Designing an antibody Fv against a Raineyella AsnC/Lrp protein

The target was a Raineyella transcription regulator containing an AsnC/Lrp ligand binding domain, and the sequence used may represent just one domain of the protein.

Target sequence: MVGTAEAGATQVAAAQVEAYVLVQTEVGRSEEVTAAIRSIAGVVHADGVTGPYDVIVRAHATDMMALGRLIRAVQEVDGIARTVTCPVMAE

The site combined a helical face, running from target M64 to E76, with the strand around R82 and a loop bearing P52 and Y53. The binder was an antibody Fv.

Starting design: VH: QVQLVQSGAEVKKPGASVKVSCKAFGYTFTDYEIHWVRQAPGQGLEWVGWIRISKGKTNYAQKFQGRVTMTRDTSISTAYMELSRLRSDDTAVYYCARYDDLYNNSDIWGQGTMVTVSS VL: DIQMTQSPSSVSASVGDRVTIACRASESIMFALNWYQQRPGKAPQLLIYAASSLHSGVPSRFSGSGSGTDFTLTINSLQPEDFATYYCQQTFLDPLTFGGGTKLEIK

Co-folded model of the target and the binder:
Amino acid sequence: MVGTAEAGATQVAAAQVEAYVLVQTEVGRSEEVTAAIRSIAGVVHADGVTGPYDVIVRAHATDMMALGRLIRAVQEVDGIARTVTCPVMAE
Amino acid sequence: QVQLVQSGAEVKKPGASVKVSCKAFGYTFTDYEIHWVRQAPGQGLEWVGWIRISKGKTNYAQKFQGRVTMTRDTSISTAYMELSRLRSDDTAVYYCARYDDLYNNSDIWGQGTMVTVSS
Amino acid sequence: DIQMTQSPSSVSASVGDRVTIACRASESIMFALNWYQQRPGKAPQLLIYAASSLHSGVPSRFSGSGSGTDFTLTINSLQPEDFATYYCQQTFLDPLTFGGGTKLEIK
């Protein structure tokens, strides 16, 4: 939280939820999909990978509702076939 | 209350088409996928495909490619599955289910629609 | 396609028994495995998702375990209402295939 006049106050970090999102793309589109995903607010990073999925995304949000909206935003990127969400366990 | 209500039973002849509806209540319809699953009498569950409600993107099991079309009408919170060129082995109960991409599961199911294909 | 194999195809047990049902995937699905209960004449109902996470409202006598290719559903202290058929489903890759089902008969 930025903008408080109490500069010495300890900021309590907002609760954060994180997830990995495994992404399958349409054939030949993984590079463009990776780039598009990187521009979505809440995406920490996205990497093209080998294996049954084409892109692995690390994302964070303030709560599970916001994470759901982020997942939908990822799914709306043109060239995505399917996503699987793996929420990160708190610890 | 969150629920899915499907259209009533259908009896069709081989070669015809059937269109089953699935109306959503009590949740934001565009936030989810609708998956279609069928069950032939005395048999197990078979995944047919999904529709992502927000923009209407679909994916179908290969055995149904070219015969199934999934659509939705967001103004009435209703999803549809149309199966064409029906044959007797398409006789089944057809379920719609809400699929939550956050948890990767189908947590709400319609009551099922019996489709009988006979001459 | 990922094939899901359930065993046994049927089981008879008494109220109060512990029952385990196995599900095996033809290739690794990590933990992307759901369990559904289907009572006669009814739609399936979600029991377990992500291999071991209990769905809201499901009694604690149900539990799931496993990862990779080998998964189990356990029912502790079987109740009369648990008479049903149980299906596993993988959600790792389309098509999201189901196991063949395990019919649980209460003696």

Residues are numbered sequentially along each chain, not by an antibody convention. Every structure and outcome here reflects a computed view of the interface rather than a laboratory measurement.

1. With heavy-chain D101N introduced, the predicted affinity rose sharply over the starting design. Both residues, in CDR-H3, hydrogen-bonded to target Q75, rested against it and made a backbone hydrogen bond to target T85. Since the contacts were unchanged, the likely benefit was losing a negative charge, which is costly to bury without a positive partner. This candidate became the current lead.

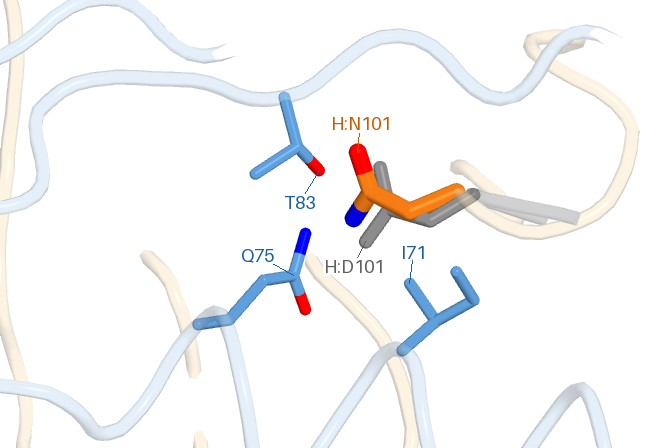
Heavy-chain D101N, with the old side chain in gray, the new one in orange and target I71, Q75 and T83 in blue. These views use one predicted model apiece and draw its polar contacts as dashes; only those that persist from model to model count as bonds in the text.

2. Light-chain T91V was classified as affinity-enhancing in the prediction. This CDR-L3 position made a backbone hydrogen bond to target R82 before and after. Valine replaces threonine's hydroxyl with a methyl group, but the contacts did not explain the gain. The mutation was carried forward.

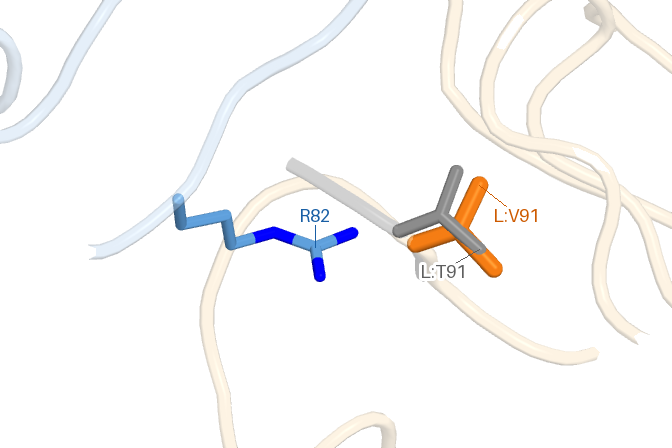
Light-chain T91V beside target R82.

3. Under heavy-chain R52N, modelled binding was far worse. The CDR-H2 arginine had lain against target Q75 and hydrogen-bonded to the backbone of target A81, whereas asparagine, probably too short, made no stable contact. Despite new contacts elsewhere, heavy-chain S54 and K55 lost their polar links to target E76, and heavy-chain N101 lost its hydrogen bond to target Q75. The current lead stood.

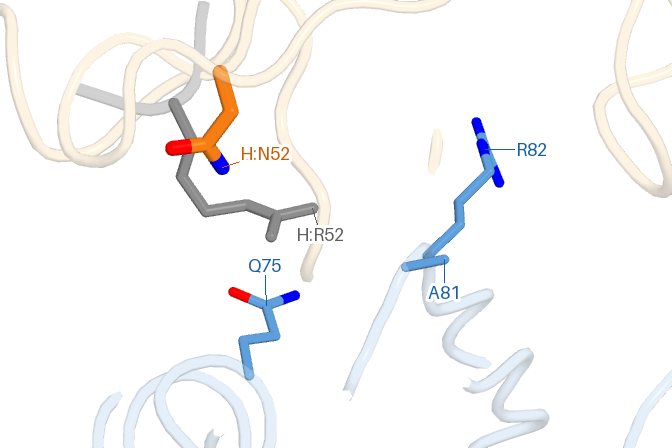
Heavy-chain R52N with target Q75, A81 and R82.

4. Introduced into the current lead, heavy-chain K57L was a predicted improvement for binding. In CDR-H2, a salt bridge to target E26 gave way to glancing contact with target I80 and A81. The salt bridge from heavy-chain K55 to target E76 and the hydrogen bond from heavy-chain Y99 to target R82 also disappeared. Leucine may have suited its nonpolar neighbors, although such light contact was only a partial explanation. The mutation was kept.

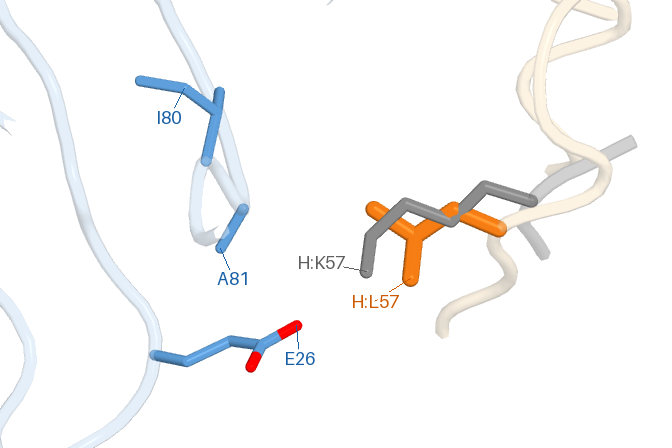
Heavy-chain K57L with target E26, I80 and A81.

5. With heavy-chain R52N introduced into this updated lead, computed affinity fell steeply. The position again lost its hold on target Q75 and A81. Heavy-chain K55 stopped packing against target E76 and gained hydrogen bonds to the backbones of target Q75, V77 and I80, which apparently could not replace the arginine's contribution. The candidate was dropped.

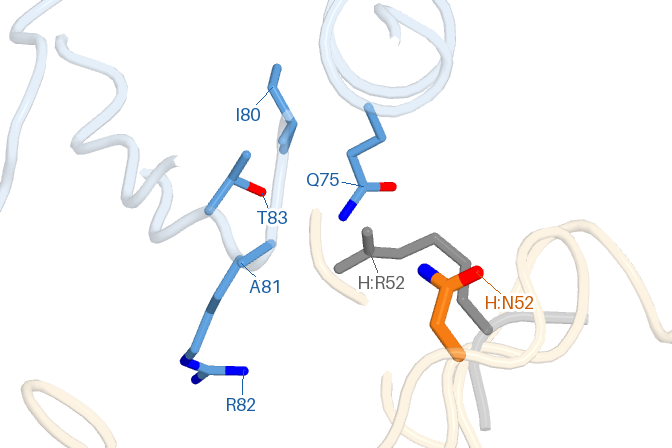
Heavy-chain R52N with target Q75 and I80 through T83.

6. Heavy-chain R52D was predicted to be strongly affinity-reducing. Aspartate kept neither of the arginine's contacts, and the antibody shifted on the target. Heavy-chain E33 and W50 engaged target R82, but contacts with R72 and E76 on the target helix were lost. Since neutral asparagine had also fared badly, losing arginine's reach and hydrogen-bonding group was a likelier cause than the negative charge alone. The current lead was unchanged.

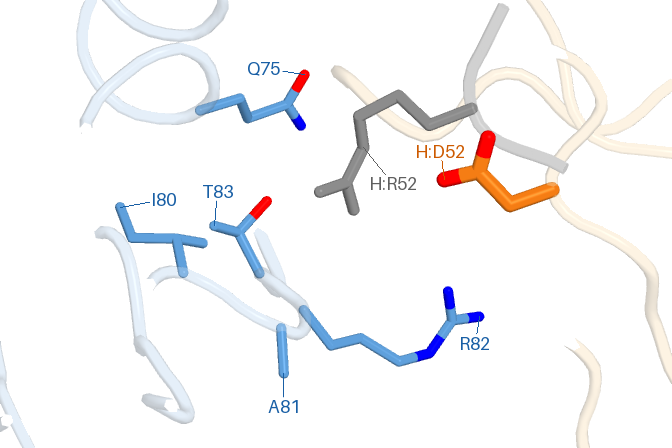
Heavy-chain R52D with target Q75 and I80 through T83.

7. Under heavy-chain D31H and light-chain A32L together, predicted binding was better. In CDR-H1, histidine still leaned on target R72 but lacked the aspartate's salt bridge. In CDR-L1, leucine reached target V84, where alanine had made no lasting contact. Added hydrophobic packing was a plausible benefit, but neither mutation was tested alone. Both entered the current lead.

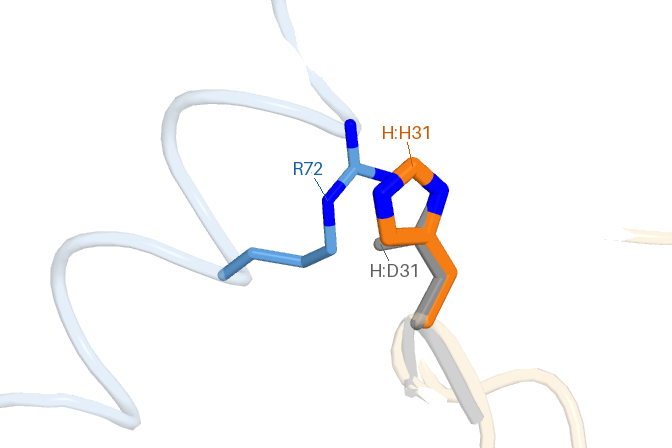
Heavy-chain D31H beside target R72.

8. Introduced together, heavy-chain R52N and light-chain V91E were a setback for modelled binding. The asparagine only grazed target Q75 and lacked the bond to target A81, while the glutamate preserved the backbone hydrogen bond to target R82. Earlier candidates pointed to the missing arginine as the cause, leaving the glutamate's own effect unresolved. Neither mutation was retained.

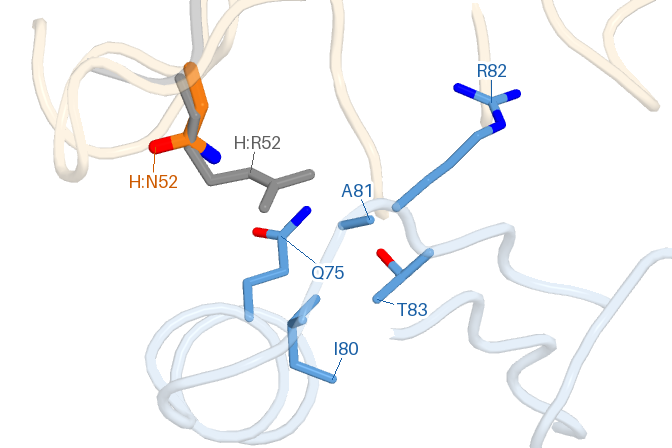
Heavy-chain R52N shown against target Q75, I80, A81, R82 and T83.

9. With heavy-chain L57F introduced, the expected affinity fell. Leucine by now packed against target A81, whereas phenylalanine found no consistent partner, although light-chain D94 gained packing against target R82. The rigid ring probably fitted this spot less well, suggesting that hydrophobicity alone was insufficient. Leucine stayed.

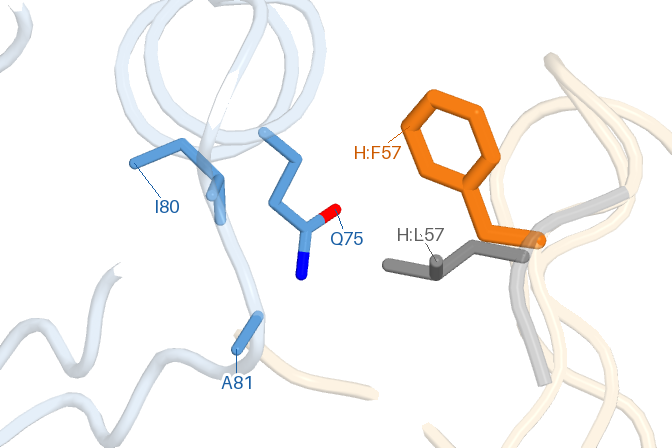
Heavy-chain L57F with target Q75, I80 and A81.

10. Heavy-chain N101T was computed to be roughly affinity-neutral. Threonine gave up the packing against target Q75 but kept the hydrogen bond to it and the backbone bond to target T85. This supported the inference that an uncharged polar residue suited the position. The current lead kept asparagine.

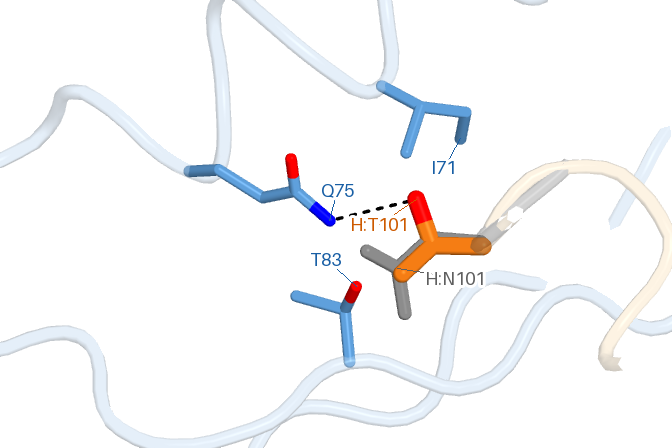
Heavy-chain N101T with target I71, Q75 and T83.

11. Under light-chain V91T, predicted binding was essentially unaffected. Restoring the original threonine preserved the backbone hydrogen bond to target R82. Valine's earlier advantage may therefore have depended on the surrounding sequence, though the contacts did not show how. Valine remained in the current lead.

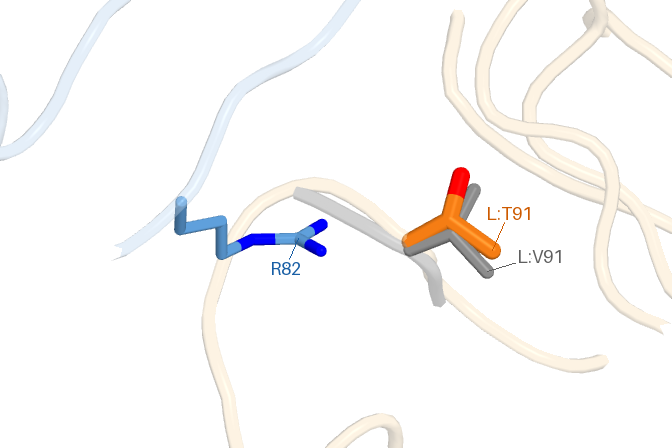
Light-chain V91T beside target R82.

12. Introduced into this binder, heavy-chain H31N was a neutral change for modelled binding. Asparagine packed against target R72, as histidine had, and added a hydrogen bond to it. Such a bond may yield little when it merely replaces one made with water. Histidine was retained.

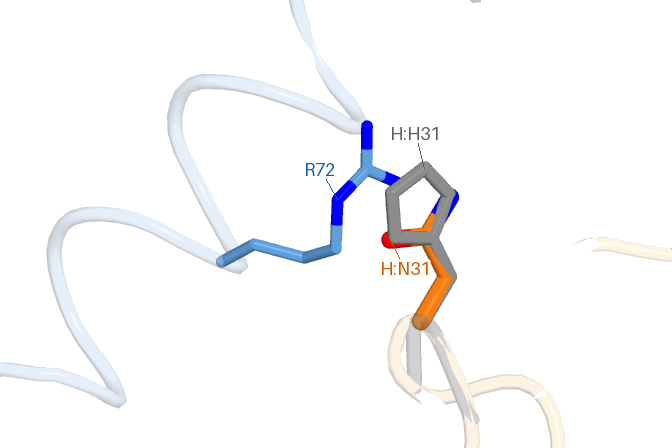
Heavy-chain H31N beside target R72.

13. With heavy-chain Y99Q introduced, predicted affinity fell. The CDR-H3 tyrosine had only brushed target R82, and glutamine made no persistent contact. Light-chain L32 gained contact with target C86, but heavy-chain R52 lost its bond to target A81, heavy-chain L102 its packing against target G68, and light-chain V91 its backbone bond to target R82. The aromatic ring may thus have braced the neighboring loops. The candidate was set aside.

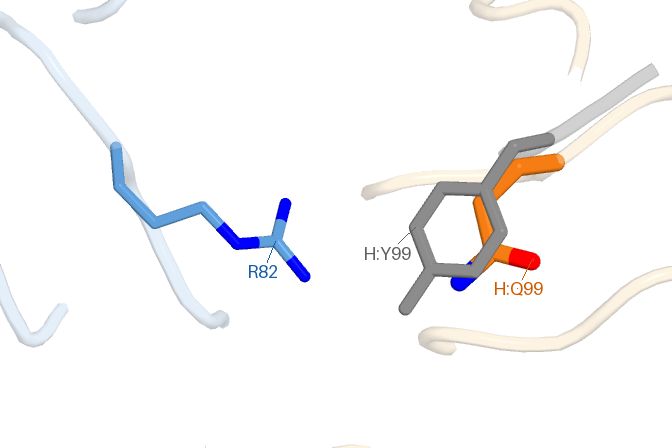
Heavy-chain Y99Q beside target R82.

14. The pair light-chain F31Y and D94T was classified as affinity-neutral in the prediction. In CDR-L1, packing against target C86 loosened to a faint touch on C86 and P87. In CDR-L3, the salt bridge to target R82 became a packing contact, while light-chain F92 gained a backbone hydrogen bond to that arginine. Gains and losses may have balanced, but the two mutations could not be judged separately. Neither was carried forward.

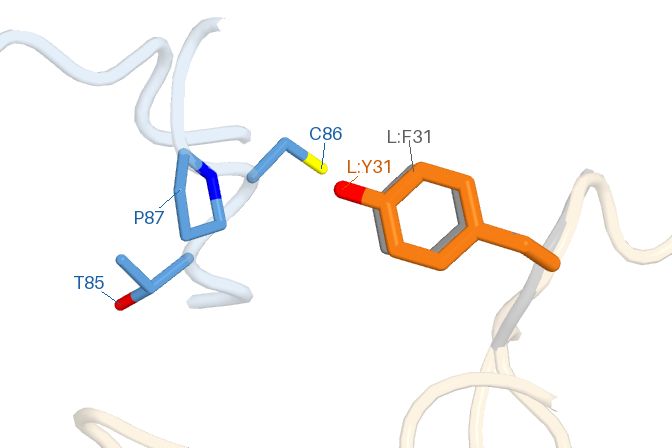
Light-chain F31Y with target T85, C86 and P87.

15. Under light-chain L32R, computed binding was worse. Arginine kept the contact with target V84 and added a hydrogen bond to the backbone of target T85, but light-chain F31 lost its packing against target C86. A long, charged side chain in this nonpolar patch probably cost more than the new bond returned. The current lead stood.

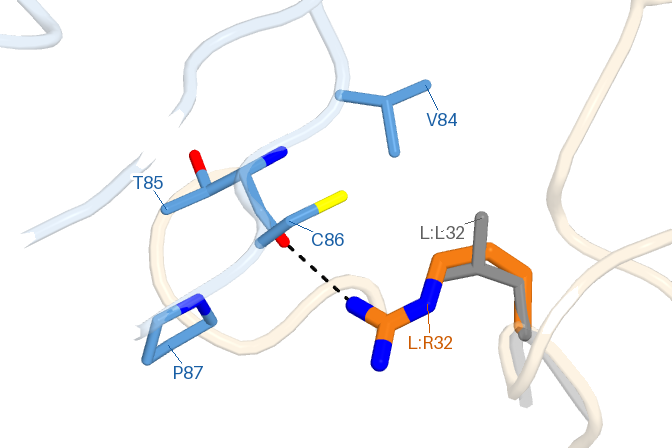
Light-chain L32R with target V84, T85, C86 and P87.

The best design overall was candidate 7, carrying heavy-chain D31H, K57L and D101N with light-chain A32L and T91V. It was predicted to bind far better than the starting design, and its interface was modelled with confidence.

Final design: VH: QVQLVQSGAEVKKPGASVKVSCKAFGYTFTHYEIHWVRQAPGQGLEWVGWIRISKGLTNYAQKFQGRVTMTRDTSISTAYMELSRLRSDDTAVYYCARYDNLYNNSDIWGQGTMVTVSS VL: DIQMTQSPSSVSASVGDRVTIACRASESIMFLLNWYQQRPGKAPQLLIYAASSLHSGVPSRFSGSGSGTDFTLTINSLQPEDFATYYCQQVFLDPLTFGGGTKLEIK

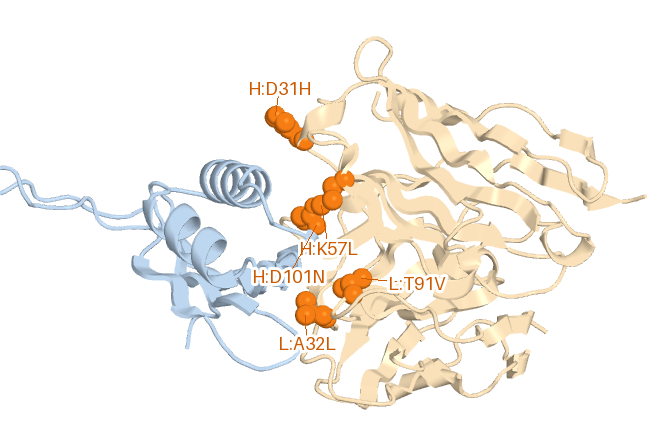
The final complex, with the target in pale blue, the binder in pale orange and side chains that differ from the start as orange spheres.

Around target Q75 and A81, the predictions favored arginine at heavy-chain 52, long enough to contact both, and an uncharged hydrogen-bonding residue, asparagine or threonine, at heavy-chain 101. They preferred leucine to lysine or phenylalanine at heavy-chain 57, tyrosine to glutamine at heavy-chain 99, and leucine to arginine at light-chain 32, facing target V84. Heavy-chain 31 accepted histidine or asparagine against target R72. Light-chain 91, which bonded through its backbone, accepted valine or threonine in the final design.

The modelled interface also rested on positions that were never varied. Heavy-chain L102 and Y103 covered the helix around target M64, and light-chain F92 and L93 covered target P52 and Y53. Heavy-chain S54 and K55 hydrogen-bonded to target E76, and heavy-chain N104 to the backbone of target T85.

The predictions argued against a short side chain at heavy-chain 52, a negative charge at heavy-chain 101 and a positive charge beside target V84. They favored side chains whose size and polarity matched the local surface over simply adding hydrogen bonds or preserving every salt bridge.